The site on this putative transcriptional regulator from Bacillota poses a mixed chemical problem. Its helices and adjoining loops present charged lysines and a glutamate, polar asparagines and a serine, and a tyrosine among aliphatic side chains. A binder has to cover the nonpolar parts while finding partners for the polar groups it buries. All structures and binding outcomes here come from computation, with nothing measured.

Target sequence: MKNKIREIRKNKSITQTELANSIGISRPYLSDIERGVANPGGDIIIKIANYLNLLVEEIFFTNHVNHDEQKENPKYKNHVI

Starting nanobody: QVQLQESGGGLVQPGGSLRLSCAASGFTFSTYAMRWYRQAPGEEREFVAFINRDGSWINYADSVKGRFTISRDNGKNTLYLQMNSLKPEDTAVYFCVADSGFSEPSWGQGTQVTVSS

Numbering is sequential along each chain and follows no antibody scheme. Mutations are always in the binder, and each candidate is made from and compared with the best design so far, the incumbent.

## Candidate 1: D99S

Binder Asp99, in CDR3, lies against target Lys12, forms a salt bridge with it and makes a backbone hydrogen bond to target Asn53. With serine there, the design is predicted to bind much more weakly. No reliable pose emerges, probably because a short, neutral side chain cannot pair with the lysine's charge.

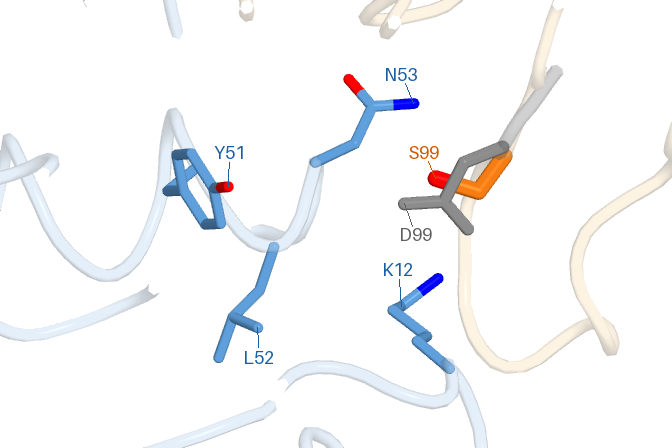
D99S near target Lys12, Tyr51 and Asn53, with the old side chain gray, the new one orange and the target blue. The close-ups each come from a single predicted structure, whose polar contacts are dashed; the description keeps to bonds found in a majority of the models.

## Candidate 2: F102L

Phe102 in CDR3 contacts target Ile8, Leu54 and Glu58, with a backbone hydrogen bond to Asn11. The leucine variant ranks higher and becomes the incumbent. Leu102 keeps only the Leu54 contact, while binder Ser100 gains a backbone hydrogen bond to target Asn53. The smaller side chain may let the loop settle more favorably.

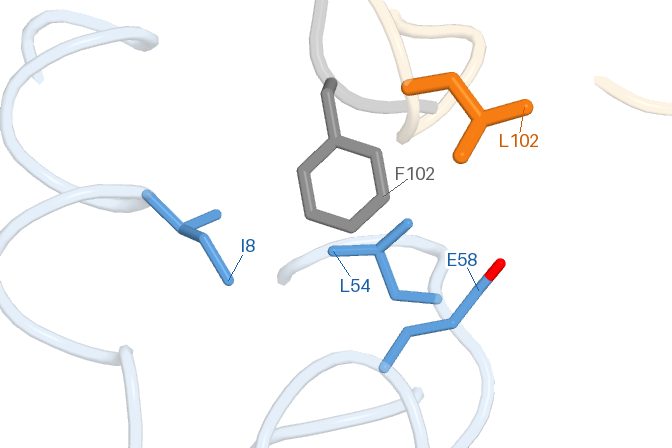
F102L with target Ile8, Leu54 and Glu58.

## Candidate 3: W57L and S100L

Trp57 in CDR2 covers target Ile23, Lys47, Asn50 and Tyr51, and Ser100 makes its backbone bond to target Asn53. Predicted binding is far weaker. The complex cannot be placed with confidence, so a poorly fitting leucine at either position could be responsible.

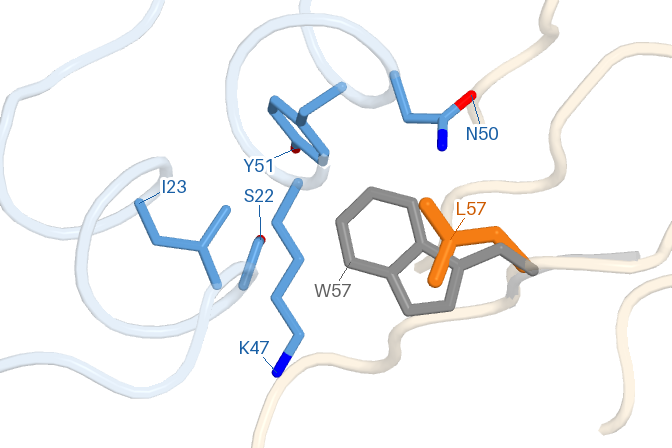
W57L laid onto the earlier pose, near target Ile23, Lys47, Asn50 and Tyr51.

## Candidate 4: F50Y and N59Q

In CDR2, Phe50 rests against target Tyr51 and Asn59 against target Ser22. This pair ranks far lower and yields no dependable pose. Both side chains grow, by a hydroxyl and a methylene respectively, and either might crowd the interface.

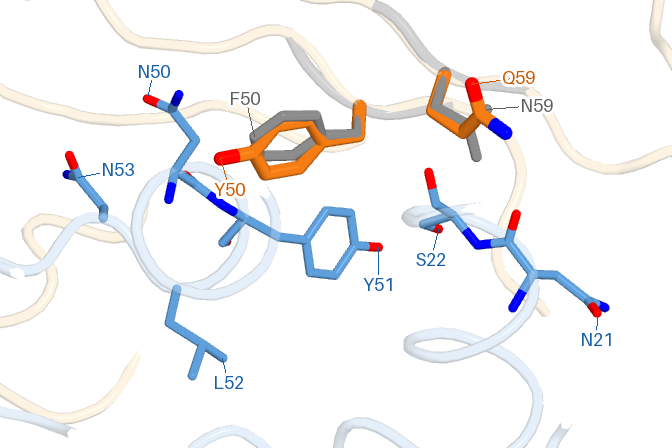
F50Y and N59Q laid onto the earlier pose, near target Ser22 and Tyr51.

## Candidate 5: W57M and S103G

Trp57 spans target Ile23, Lys47, Asn50 and Tyr51, whereas Ser103 in CDR3 only grazes target Lys12. The candidate is predicted to bind more tightly, and both mutations carry forward. Met57 keeps all those contacts except Ile23, and Gly103 remains marginal. Flexible methionine may fit this surface well, or glycine may relax the loop; the effects are not separated.

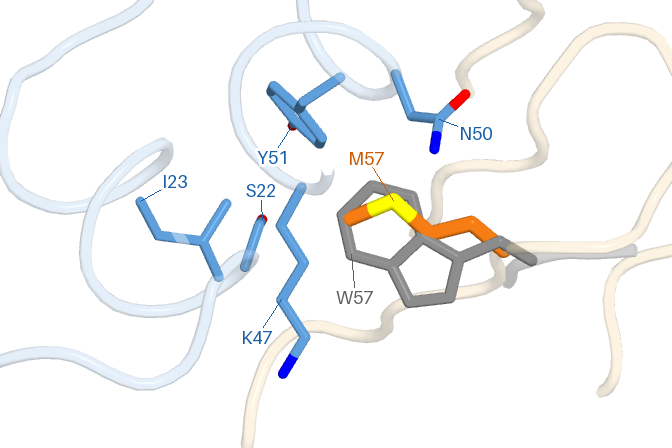
W57M with target Ile23, Lys47, Asn50 and Tyr51.

## Candidate 6: N59S and G101L

Asn59 touches target Ser22 and hydrogen-bonds to its backbone, while Gly101 in CDR3 makes a backbone bond to target Lys12. The result ranks far below the incumbent. Ser59 still bonds to Ser22, but Leu101 gives up the Lys12 bond and leans on target Asn53, and binder Ser100 switches its backbone bond from Asn53 to Lys12. That suggests a displaced loop, though N59S may also contribute.

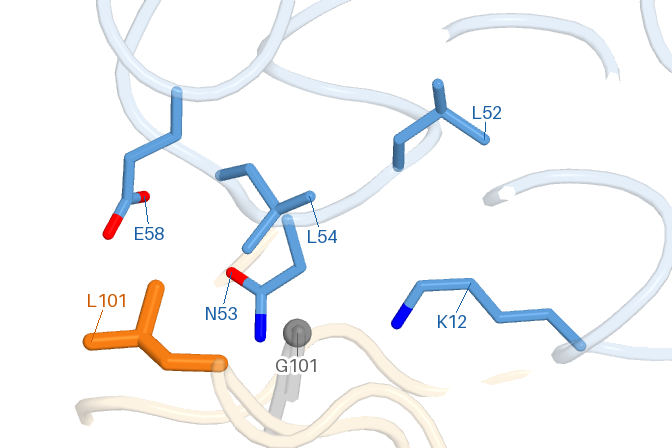
G101L with target Lys12, Asn53 and Leu54.

## Candidate 7: D54S and P105Q

Asp54 in CDR2 has no lasting contact with the target, and Pro105 in CDR3 sits against target Lys12. Tighter binding is predicted, making this the incumbent. Gln105 keeps the contact and adds a hydrogen bond to the Lys12 backbone, which proline has no donor to make. Binder Arg35 and Asn52 also gain hydrogen bonds, to target Tyr51 and Asn50 respectively. These bonds plausibly explain the gain, although Ser54, still without steady contact, could help indirectly.

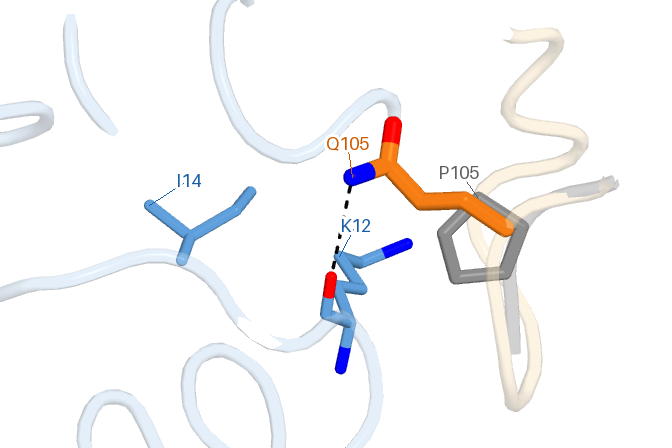
P105Q near target Lys12 and Ile14, with the old binder laid onto the new pose.

## Candidate 8: R53T and L102V

Binder Arg53, in CDR2, hydrogen-bonds to target Asn53, and Leu102 now only brushes target Lys12 and Leu54. The double mutant is expected to bind much more weakly. Its pose is uncertain: threonine may be too short to replace arginine's bond, or the branched valine may disturb CDR3.

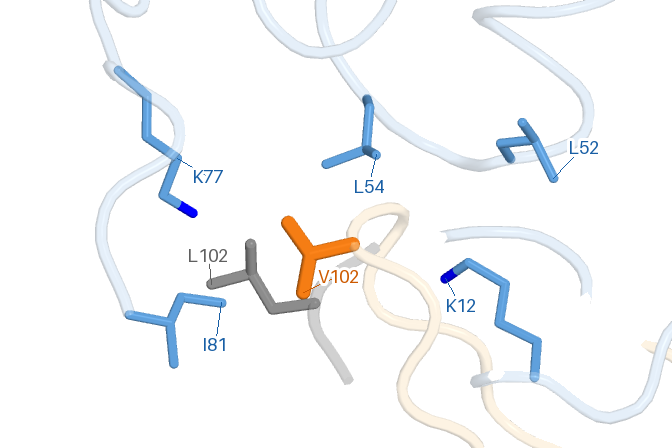
L102V laid onto the earlier pose, near target Lys12, Leu52 and Leu54.

## Candidate 9: F50V

This mutation replaces the binder ring that lies against target Tyr51. The design ranks far lower, with no trustworthy pose. Valine probably leaves a gap beside the tyrosine. Together with candidate 4, this hints at a close fit for phenylalanine.

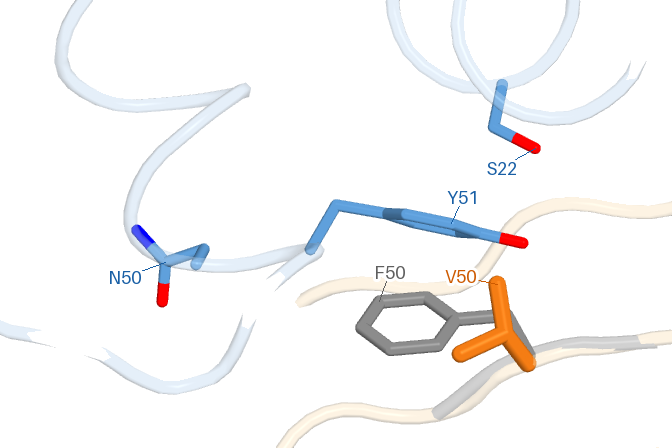
F50V laid onto the earlier pose, near target Ser22, Asn50 and Tyr51.

## Candidate 10: T31S and D99G

Thr31 in CDR1 and Asp99 both make backbone bonds to target Asn53, and Asp99 also pairs with target Lys12. Predicted binding weakens sharply, and no convincing complex forms. Losing the salt bridge is the likely cause, as in candidate 1, though T31S is not tested alone.

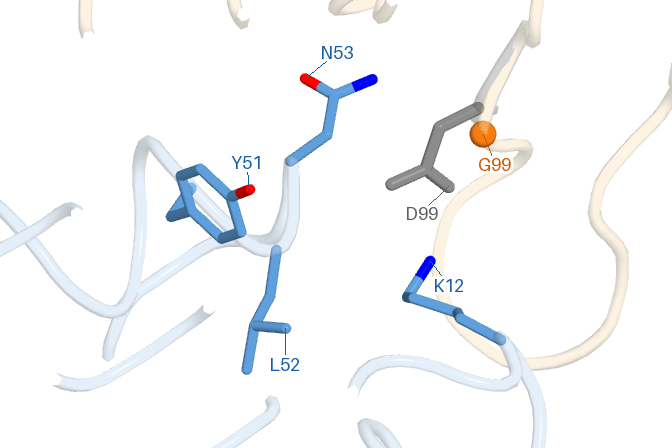
D99G laid onto the earlier pose, near target Lys12, Tyr51 and Asn53.

## Candidate 11: T31Q and G101T

Thr31 and Gly101 make backbone bonds to target Asn53 and Lys12 respectively. The combination ranks much lower. Gln31 keeps its bond, but Thr101 loses its own and only skims target Asn53, Leu54 and Glu58. Binder Arg53 gains packing against target Asn53, while binder Arg35 loses a salt bridge to Glu18 and a hydrogen bond to Tyr51, and Met57 leaves target Lys47. Such scattered changes suggest that the whole binder shifts.

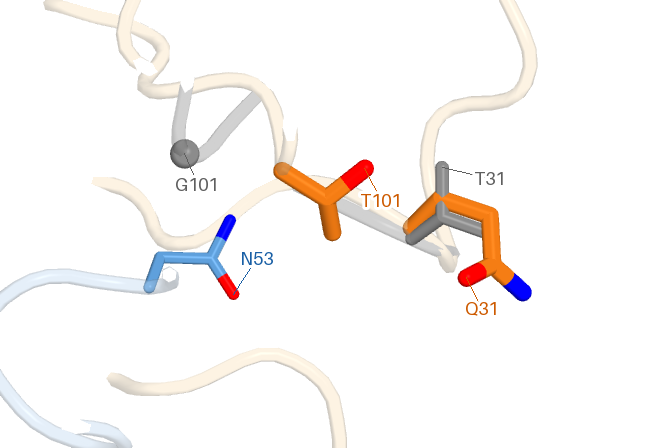
G101T and T31Q with target Asn53, the old binder laid onto the new pose.

## Candidate 12: N59D

Asn59 sits against target Ser22 and bonds to its backbone. With aspartate, the binder is predicted to bind far more weakly and has no well-defined pose. The shape is nearly identical, so the likely cause is the lost amide donor or a new negative charge near target Glu18.

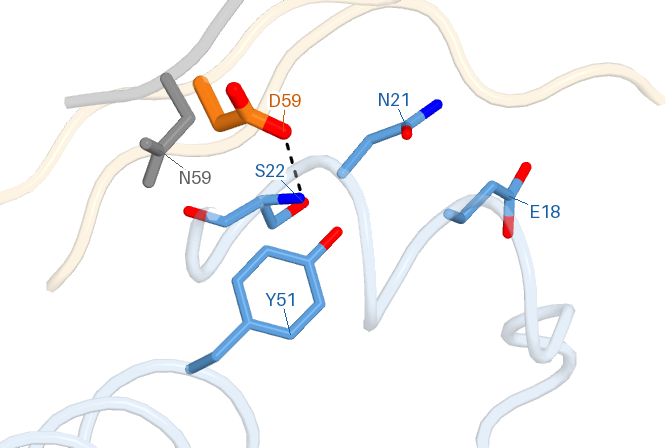
N59D with target Glu18, Asn21, Ser22 and Tyr51.

## Candidate 13: G101D

Here only Gly101, with its backbone bond to target Lys12, changes. The candidate ranks far lower. Asp101 loses the bond and makes just glancing contact with target Asn53, Leu54 and Glu58, and binder Asp99 loses its packing against Lys12. Leucine, threonine and aspartate all forfeit the same bond, suggesting that this loop needs glycine's small size or backbone freedom.

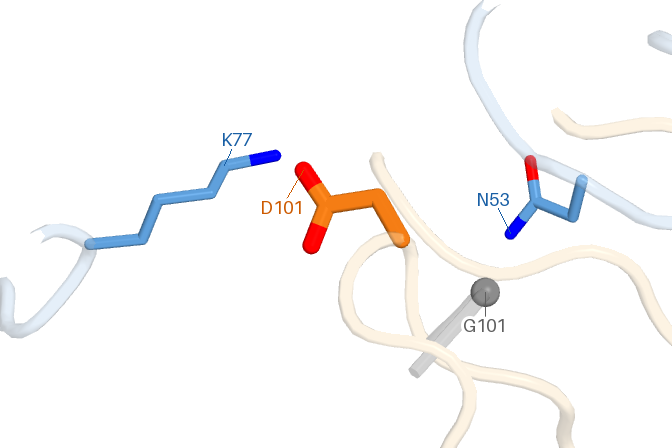
G101D near target Asn53 and Lys77, with the old binder laid onto the new pose.

## Candidate 14: R53N and S100T

Binder Arg53 and Ser100 both hydrogen-bond to target Asn53, the serine through a backbone bond. Much weaker binding is predicted. Without a reliable pose, asparagine's shorter reach and threonine's extra methyl are both possible causes.

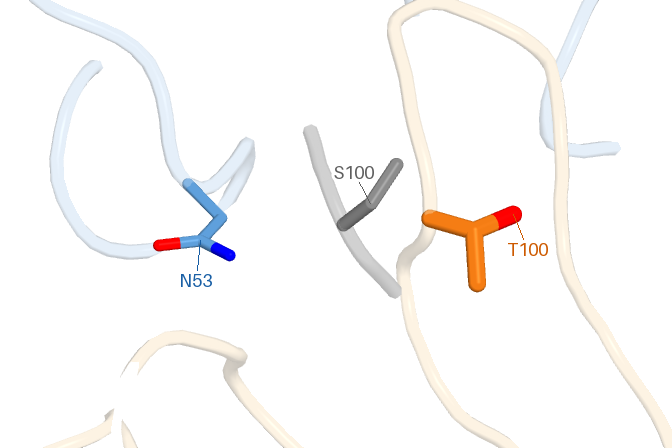
S100T laid onto the earlier pose, near target Asn53.

## Candidate 15: R53N and D99E

Binder Arg53 and Asp99 both bond to target Asn53, and Asp99 holds the salt bridge to target Lys12. This design falls far down the ranking, and its placement is unresolved. Glutamate keeps the charge but may overshoot the lysine. R53N also appears in candidate 14, however, and could account for the loss by itself.

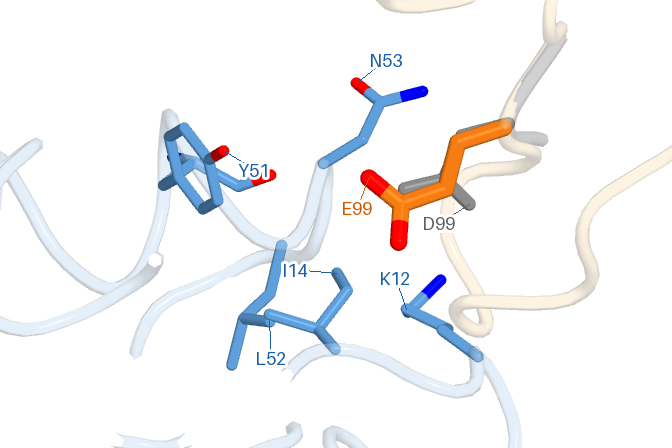
D99E laid onto the earlier pose, near target Lys12, Tyr51 and Asn53.

## Candidate 16: T31Q and G103K

Thr31 makes its backbone bond to target Asn53, and Gly103 lies at the fringe of target Asn11 and Lys12. The variant is predicted to bind more weakly. Gln31 and Lys103 keep those same contacts, which leaves the decline unexplained. It is milder than in candidate 11, which shares T31Q, pointing to G101T as a contributor there.

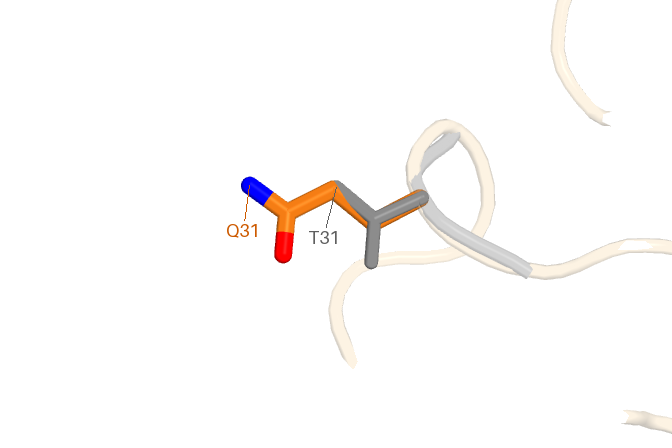
T31Q, with no target residue close enough to be drawn.

## Candidate 17: N59Q

The asparagine that touches target Ser22 and bonds to its backbone is lengthened, this time alone. The candidate ranks lower. Gln59 keeps the contact but loses the hydrogen bond, probably because its amide is out of position. Binder Phe47 gains contact with target Tyr51, while binder Arg35 loses its salt bridge to target Glu18.

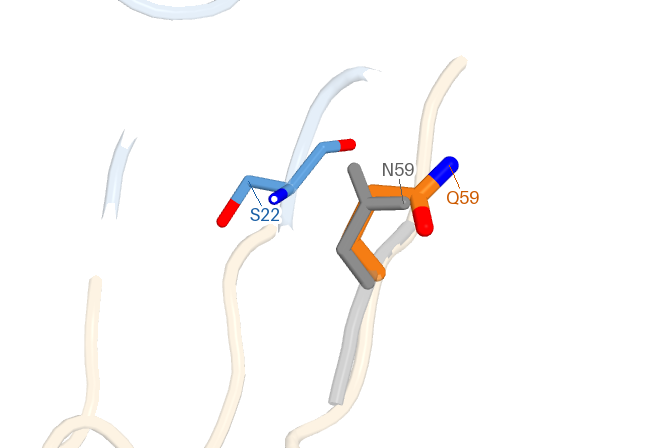
N59Q with target Ser22.

## The final design

Candidate 7 is the best overall, carrying D54S, W57M, F102L, S103G and P105Q. It ranks far above the starting nanobody, and its modelled interface is confident.

Final sequence: QVQLQESGGGLVQPGGSLRLSCAASGFTFSTYAMRWYRQAPGEEREFVAFINRSGSMINYADSVKGRFTISRDNGKNTLYLQMNSLKPEDTAVYFCVADSGLGEQSWGQGTQVTVSS

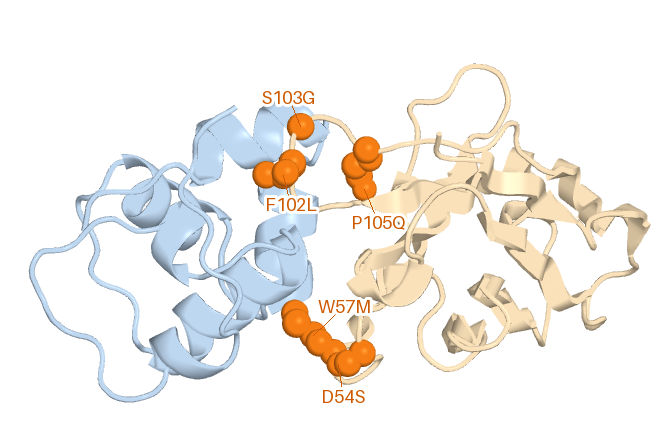
The final complex, target pale blue and binder pale orange, with side chains that differ from the start as orange spheres.

## What the target wants

The predictions favor a binder that grips target Lys12 and Asn53 with precisely placed polar groups. Lys12 takes a salt bridge from Asp99, a backbone bond from Gly101 and a hydrogen bond from Gln105. Target Asn53 takes backbone bonds from Thr31, Asp99 and Ser100, plus a hydrogen bond from binder Arg53, whose shorter replacements all rank far lower, though always alongside another mutation.

On the helices, target Tyr51 favors the aromatic Phe50, and target Ser22 the short, neutral amide of Asn59. Binder Arg35 and Tyr37, never varied, supply a positive charge and a hydroxyl to target Glu18. Large aromatics appear unnecessary at binder positions 57 and 102, where methionine and leucine serve in the best design.

The predictions argue against removing the charge at binder position 99, adding any side chain at 101, shrinking the ring at 50, or lengthening or charging the side chain at 59.